# A nanobody against the helical face of ribonuclease H

The nanobody covers a mostly helical surface of ribonuclease H. A hydrophobic patch of leucine, isoleucine, methionine and tyrosine lies between a strand edge and a polar rim of glutamine, asparagine and arginine.

Target sequence: MKKIYDIFVDGSSLGNPGAAGGGFIIKNTQGEVLIEKSIPFGIKTNNEAEYMALIEALQYAQNNGIRRIRIFTDSELMYRQLGGKYKVKAPNLKLLYNYTLTLLKRFEKWDIIHIHRNLNKDADRLAKQAAMEVKK

Starting nanobody: QVQLVESGGGLVRTGGSLRLSCAASGSSSDYPNMKWYRQAPGLQREWIATIWVGGMINYASSVEGRFTGSRENEETVYLYLNNLEPEDTAVYYCEVFSVESGRTYWGQGTQVTVSS

Here is the predicted structure of the unmutated complex.
Amino acid sequence: MKKIYDIFVDGSSLGNPGAAGGGFIIKNTQGEVLIEKSIPFGIKTNNEAEYMALIEALQYAQNNGIRRIRIFTDSELMYRQLGGKYKVKAPNLKLLYNYTLTLLKRFEKWDIIHIHRNLNKDADRLAKQAAMEVKK
Amino acid sequence: QVQLVESGGGLVRTGGSLRLSCAASGSSSDYPNMKWYRQAPGLQREWIATIWVGGMINYASSVEGRFTGSRENEETVYLYLNNLEPEDTAVYYCEVFSVESGRTYWGQGTQVTVSS
């Protein structure tokens, strides 16, 4: 039976742009946490931090042989953009978006799911923690 | 498949500066984010900088304001180390993620030694 891993991601910025960080959590099929990461991004926009957090998670997943994933995000913009429903206009964001698509092509199966912010609290905490480290 | 060569290390006195370089080669010339790490004797490898696609850069708090990254081209990045202190003594490593292989590659490292 092929395993599907759940990836929760969030980006946070204290201002837009502002001190930014990302967080991700990867869970196995039983809901057990395999890894949590909190990553500072320096001064970035909210949307840049969201994509950067996802990129870090996808690279981690591929390095660890994870080939089938579901991505959970509270970013409606990223959800719509990666689902092909919305165009990416900002130049820096377009570069991150295109790189994200290139990474996603390496997975056997991927899906993206938009969730309410209160269902993404752990990833949000990791992102905010990293953003606060940038501010120091 | 991907070879990374770091260079520019050496012996320098406290307060000195060095420029490290990392050159990647292999089947792909597109490395949208390249990272610098360092490892001091007896310690774990420490992330210090990421150079993102589009030229965006972020630093670990321990080196921000003293170290500056830059990107020369698709395959080459630099790390400028300023105001070096003895605690900056470490082997400095470059790291890339290859989309083609789905794997991370490391260079062999370049030694930086800061004398008091």

Numbering is sequential along each chain, not by antibody convention. All structures and binding outcomes here are computed, and none has been measured. Each candidate modifies the running best, initially the starting nanobody, and substitutions always belong to the binder.

## Asn33Gln+Asn58Pro+Phe97Leu

Binder Asn33 hydrogen-bonds to target Gln59, binder Asn58 to the target's Pro40 backbone, and binder Phe97 covers target Gln59, Gln62, Asn63 and Leu103. Adding these substitutions is expected to weaken binding. The pose shifts, and although the Gln59 bond survives, the Pro40 bond and binder Lys35's salt bridge to target Glu56 are lost. Proline's inability to donate a hydrogen bond may contribute.

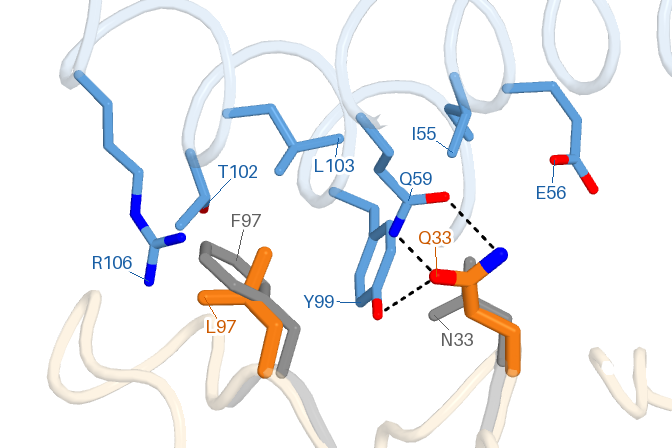
Phe97Leu and Asn33Gln near target Gln59, Tyr99 and Leu103, with the old binder laid onto the new pose (old side chains gray, new orange, target blue). These views use one predicted model apiece and draw its polar contacts as dashes; the text follows the consensus of the predictions, so the two can differ.

## Trp52Thr+Phe97Tyr

Binder Trp52 rests against target Met52, Ile55 and Leu96, while binder Phe97 meets the polar rim. Versus the running best, this candidate is predicted to bind far worse. It cannot be placed reliably, but threonine probably leaves hydrophobic surface uncovered.

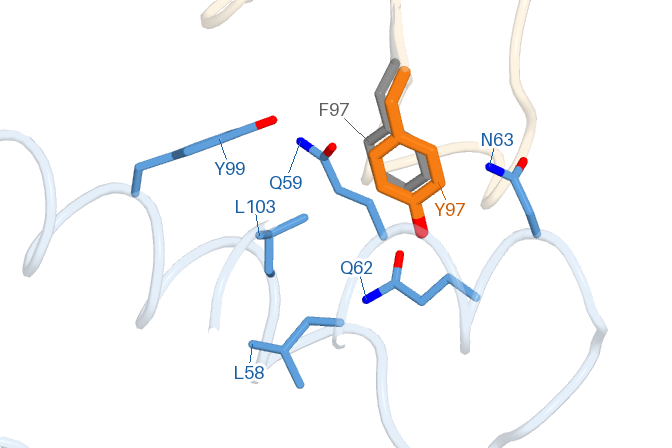
Phe97Tyr, laid onto the earlier pose, near target Gln59, Gln62, Asn63 and Leu103.

## Gly54Val+Ile57Val

In CDR2, Gly54 grazes target Asn92 and Leu95, and Ile57 grazes target Lys44. The change greatly decreases predicted affinity. Binder Val54 gains contact with target Lys44, Asn92, Leu95 and Leu96, but binder Asn33 loses its hydrogen bond and framework Trp47 leaves target Pro40. Accommodating valine may disturb the wider interface.

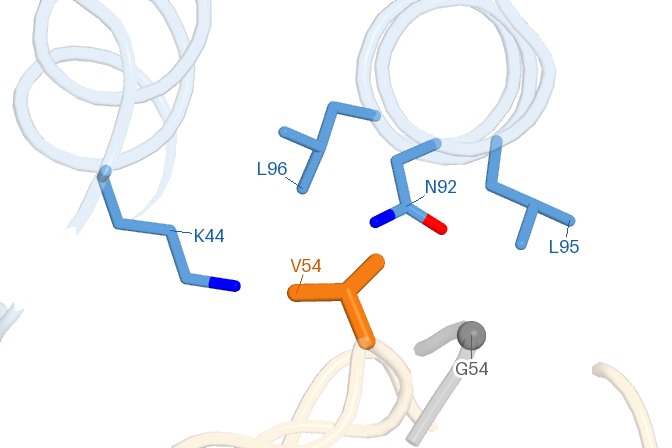
Gly54Val beside target Lys44, Asn92, Leu95 and Leu96.

## Gly54Asp+Gly102Asn

Both binder glycines only skim the surface, Gly54 at target Asn92 and Leu95, and CDR3's Gly102 at target Gln62 and Asn63. In the model, the pair seems to strongly disfavor complex formation. No dependable arrangement emerges, so contacts cannot explain why.

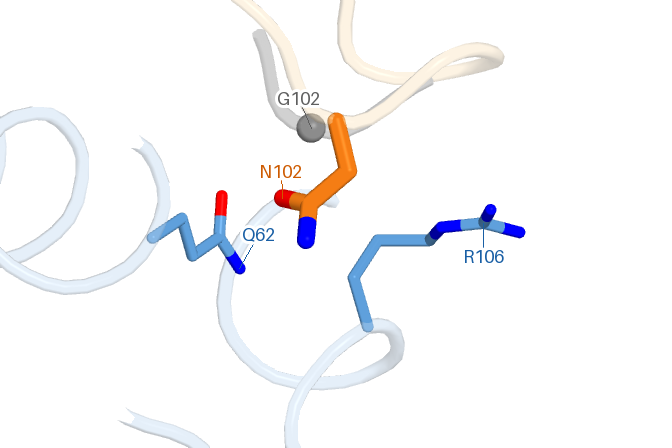
Gly102Asn near target Gln62 and Arg106.

## Val53Phe+Gly55Asp+Ser101Glu

In the binder, Val53 touches target Leu95, Gly55 has no lasting contact, and Ser101 brushes target Arg106. This candidate merits a look because it improves predicted binding, and it becomes the running best. Binder Phe53 spans target Leu95 and Leu96, while neither acidic residue gains contacts. Broader hydrophobic coverage is a plausible cause, though no substitution is tested alone.

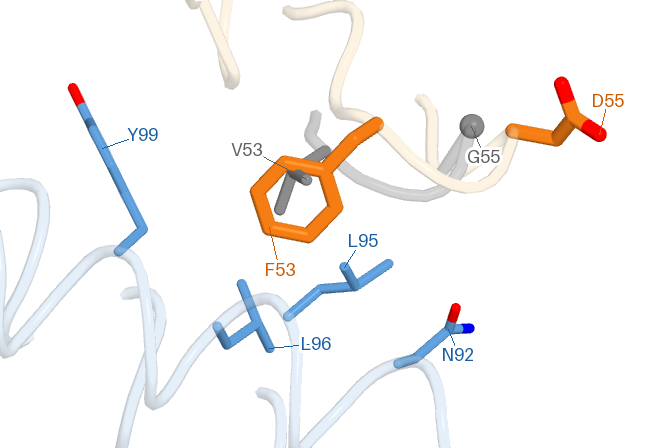
Val53Phe and Gly55Asp with target Asn92, Leu95, Leu96 and Tyr99.

## Gly54Glu+Asn58Gln

Binder Gly54 lies lightly against target Asn92, and binder Asn58 engages the target strand at Pro40 and Phe41. Adding the pair is expected to make binding much weaker. Binder Gln58 keeps both strand contacts, but binder Glu54 finds no steady partner and framework Trp47 leaves target Pro40. The loop may need glycine's small size or flexibility.

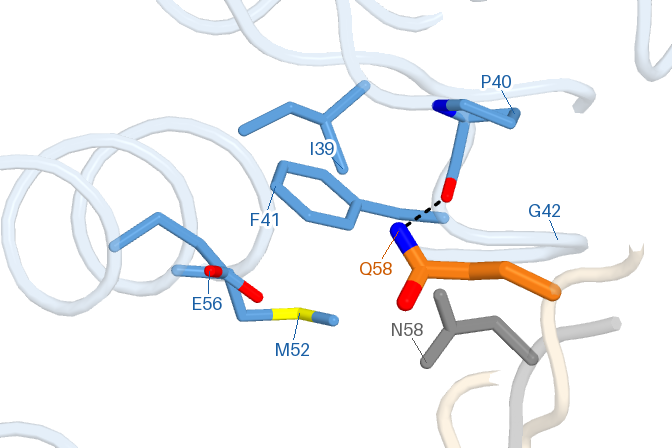
Asn58Gln beside target Pro40 and Phe41.

## Glu100Met+Thr104Val

In CDR3, Glu100 makes a backbone hydrogen bond to target Arg106, and Thr104 bonds to target Asn63 through both backbone and hydroxyl. Versus the running best, the pair is predicted to bind far worse. The backbone bonds persist, but the hydroxyl bond disappears, and binder Phe97 also loses target Asn63. A nonpolar side chain probably suits this amide poorly, though removing negative charge near the arginine could also matter.

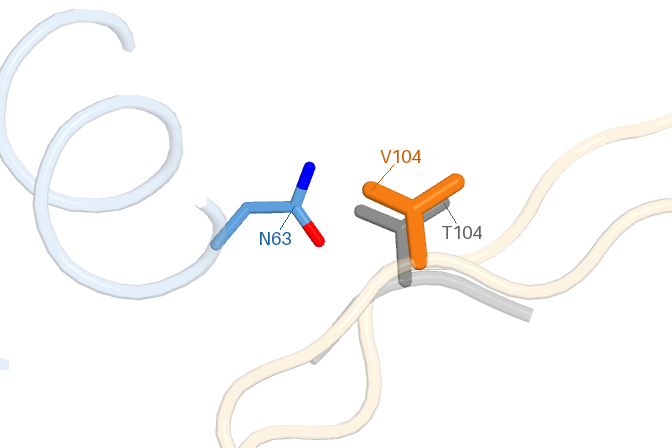
Thr104Val beside target Asn63.

## Val99Trp+Gly102Ser

Binder Val99 nestles against target Tyr99, Thr102 and Arg106, while binder Gly102 skirts the rim. The change sharply decreases computed affinity. The binder's placement becomes uncertain, and tryptophan may simply be too large for valine's site.

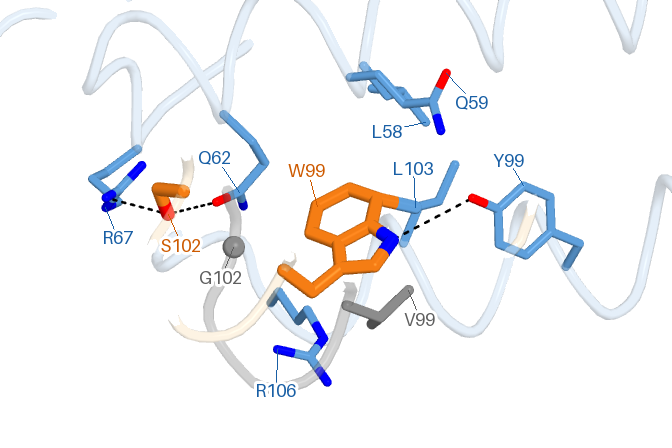
Val99Trp and Gly102Ser near target Gln62, Tyr99, Leu103 and Arg106.

## Asn33Tyr+Asn58His+Gly102Asn

The two binder asparagines hydrogen-bond to target Gln59 and Pro40, and the glycine hardly reaches the rim. Relative to the running best, the trio seems to strongly disfavor the modelled complex. Without a trustworthy structure, crowding by the new rings is only a guess.

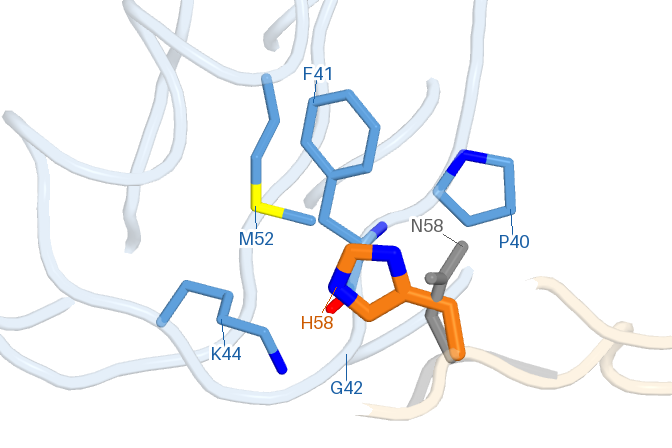
Asn58His, laid onto the earlier pose, near target Pro40, Phe41 and Lys44.

## Met56Trp+Asn58Ser

Binder Met56 lies against target Lys44, Asn92 and Leu96, while binder Asn58 holds the strand. The pair deserves attention because it improves predicted binding, and it is carried forward. Both positions keep their partners, binder Trp52 gains target Phe41 and Glu56, and framework Glu64 bonds to the target's Lys135 backbone. A broad ring combined with a smaller strand contact may seat CDR2 more snugly.

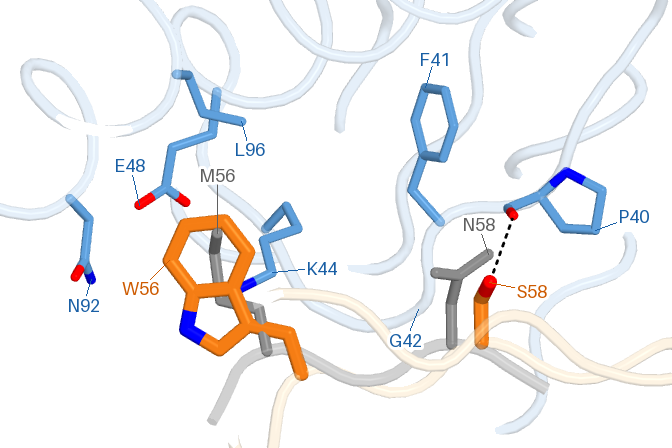
Met56Trp and Asn58Ser with target Pro40, Phe41, Lys44, Asn92 and Leu96.

## Asn33Leu+Gly102Pro

Binder Asn33 bonds to target Gln59, and binder Gly102 grazes target Gln62, Asn63 and Arg106. Adding these substitutions is expected to weaken binding greatly. Leucine meets target Tyr99 and proline meets target Gln62, but hydrogen bonds to target Gln59, Pro40 and Lys135 vanish. The new packing apparently cannot repay those losses.

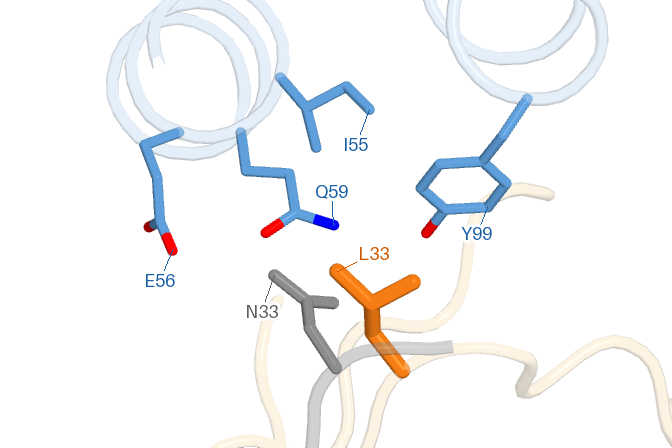
Asn33Leu near target Ile55, Glu56, Gln59 and Tyr99.

## Phe97His+Gly102Tyr

Binder Phe97 covers target Gln59, Gln62 and Leu103, with binder Gly102 at the margin. This candidate is predicted to bind about as well as the running best, which stays. Histidine hydrogen-bonds to target Gln62 but gives up Leu103. Tyrosine lies against target Gln62, Arg67 and Arg106 and bonds to the target's Ile66 backbone. These gains may offset lost hydrophobic contact.

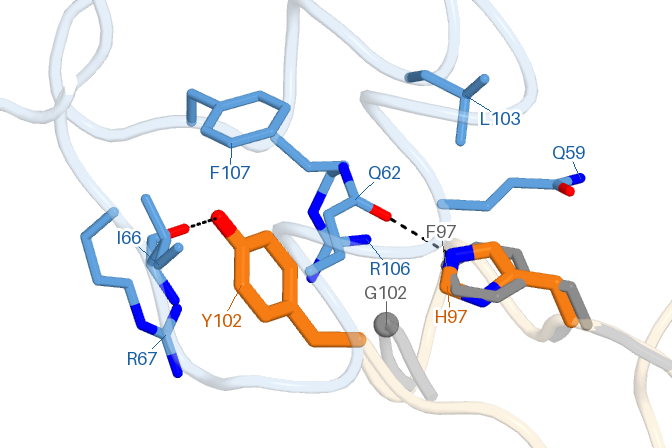
Phe97His and Gly102Tyr with target Gln59, Gln62, Ile66, Arg67 and Arg106.

## Asn33Leu+Trp56Met

Binder Asn33 holds target Gln59, and binder Trp56 covers target Lys44, Asn92 and Leu96. The change decreases predicted affinity. Methionine retains tryptophan's partners and adds target Met52, whereas leucine makes only glancing contacts. Losing the amide's hydrogen bond is a likely cost, though the smaller residue at 56 may share responsibility.

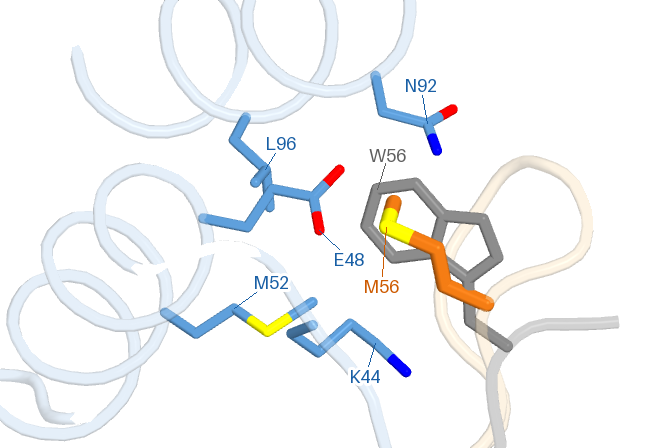
Trp56Met near target Lys44, Met52, Asn92 and Leu96.

## Pro32Phe+Trp56Met

In CDR1, Pro32 touches target Tyr99, while CDR2's Trp56 spans target Lys44, Asn92 and Leu96. In the model, the pair seems to leave complex formation essentially unaffected, and it is not kept. Phenylalanine adds target Leu95 and Leu96, and methionine keeps the same partners. Gaining one ring may balance losing another.

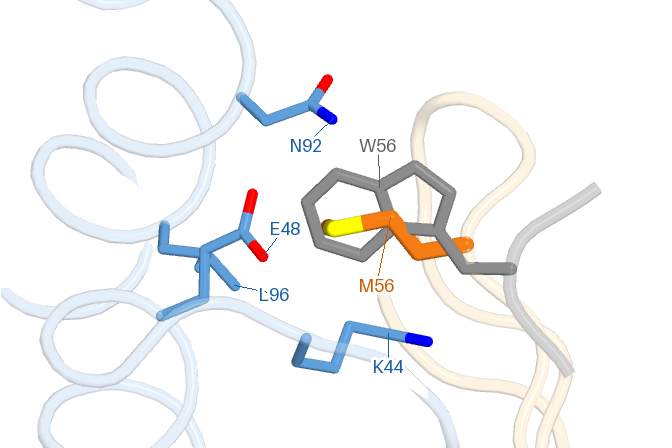
Trp56Met near target Lys44, Glu48, Asn92 and Leu96.

## Asn33Leu+Trp56Met+Gly102Pro

The binder's asparagine bonds to target Gln59, its tryptophan borders the hydrophobic patch, and its glycine skims the rim. The trio is worth examining because it impairs predicted binding. Proline reaches target Gln62, but leucine again engages only faintly. The missing bond to target Gln59, common to the Asn33Leu candidates, is a likely cause.

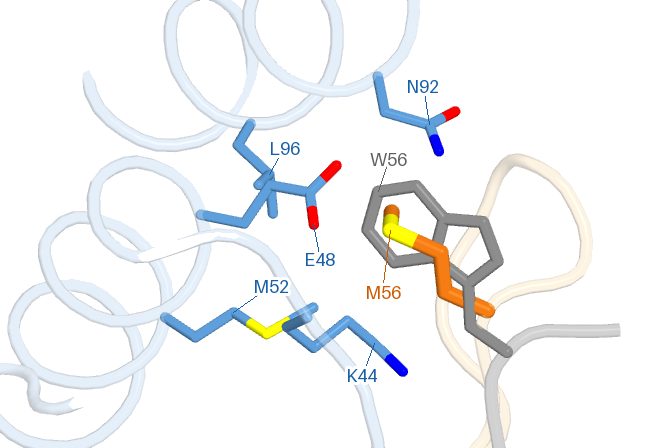
Trp56Met with target Lys44, Glu48, Met52, Asn92 and Leu96.

## Pro32Phe+Gly102Pro

Binder Pro32 rests against target Tyr99, and binder Gly102 brushes the rim. Versus the running best, the pair is predicted to bind better, and it is kept. Phenylalanine covers target Leu95, Leu96 and Tyr99, and proline meets target Gln62. Binder Phe53 gains target Asn92 and binder Trp56 gains target Glu48. Wider packing, with binder Asn33 intact, probably outweighs a lost hydrogen bond to target Pro40.

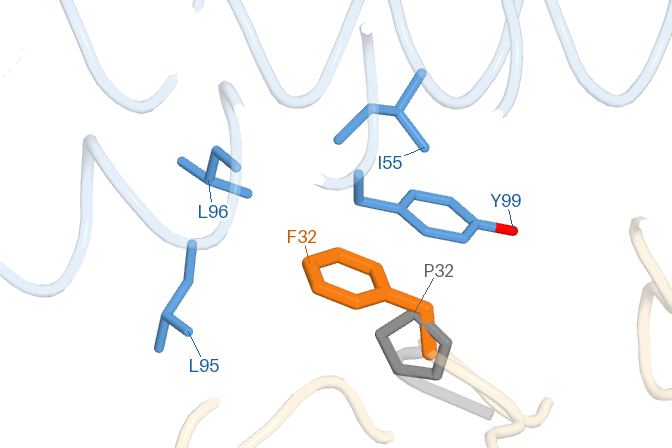
Pro32Phe beside target Ile55, Leu95, Leu96 and Tyr99.

## What this surface asks of a binder

The best design overall carries Pro32Phe+Val53Phe+Gly55Asp+Met56Trp+Asn58Ser+Ser101Glu+Gly102Pro. Its interface is confidently modelled, and it is predicted to bind far better than the starting nanobody.

Final sequence: QVQLVESGGGLVRTGGSLRLSCAASGSSSDYFNMKWYRQAPGLQREWIATIWFGDWISYASSVEGRFTGSRENEETVYLYLNNLEPEDTAVYYCEVFSVEEPRTYWGQGTQVTVSS

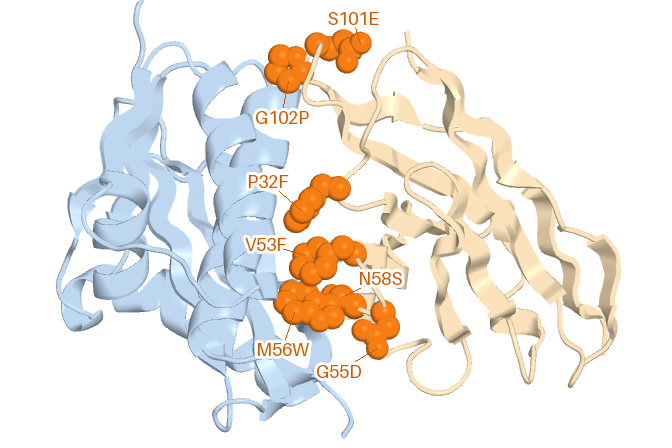
The final complex, with the target pale blue, the binder pale orange and side chains that differ from the start as orange spheres.

Because substitutions come in groups, preferences at single positions are inferences. The predictions favor aromatic rings at binder positions 32, 52, 53 and 56, together covering target Met52, Ile55, Leu95, Leu96 and Tyr99. Around them they favor matched polar groups: binder Asn33, Lys35 and Thr104 facing target Gln59, Glu56 and Asn63, respectively. A small serine at binder position 58 suits the strand, even without its hydrogen bond. In CDR3, Phe97 and compact Val99 cover target Leu103, backbone bonds hold target Arg106, and position 102 accepts proline or tyrosine in suitable company.

The predictions argue against replacing binder Gly54 or Asn33, since every such candidate fares worse. On thinner evidence, they also discourage shrinking binder Trp52, enlarging binder Val99 or removing the hydroxyl of binder Thr104.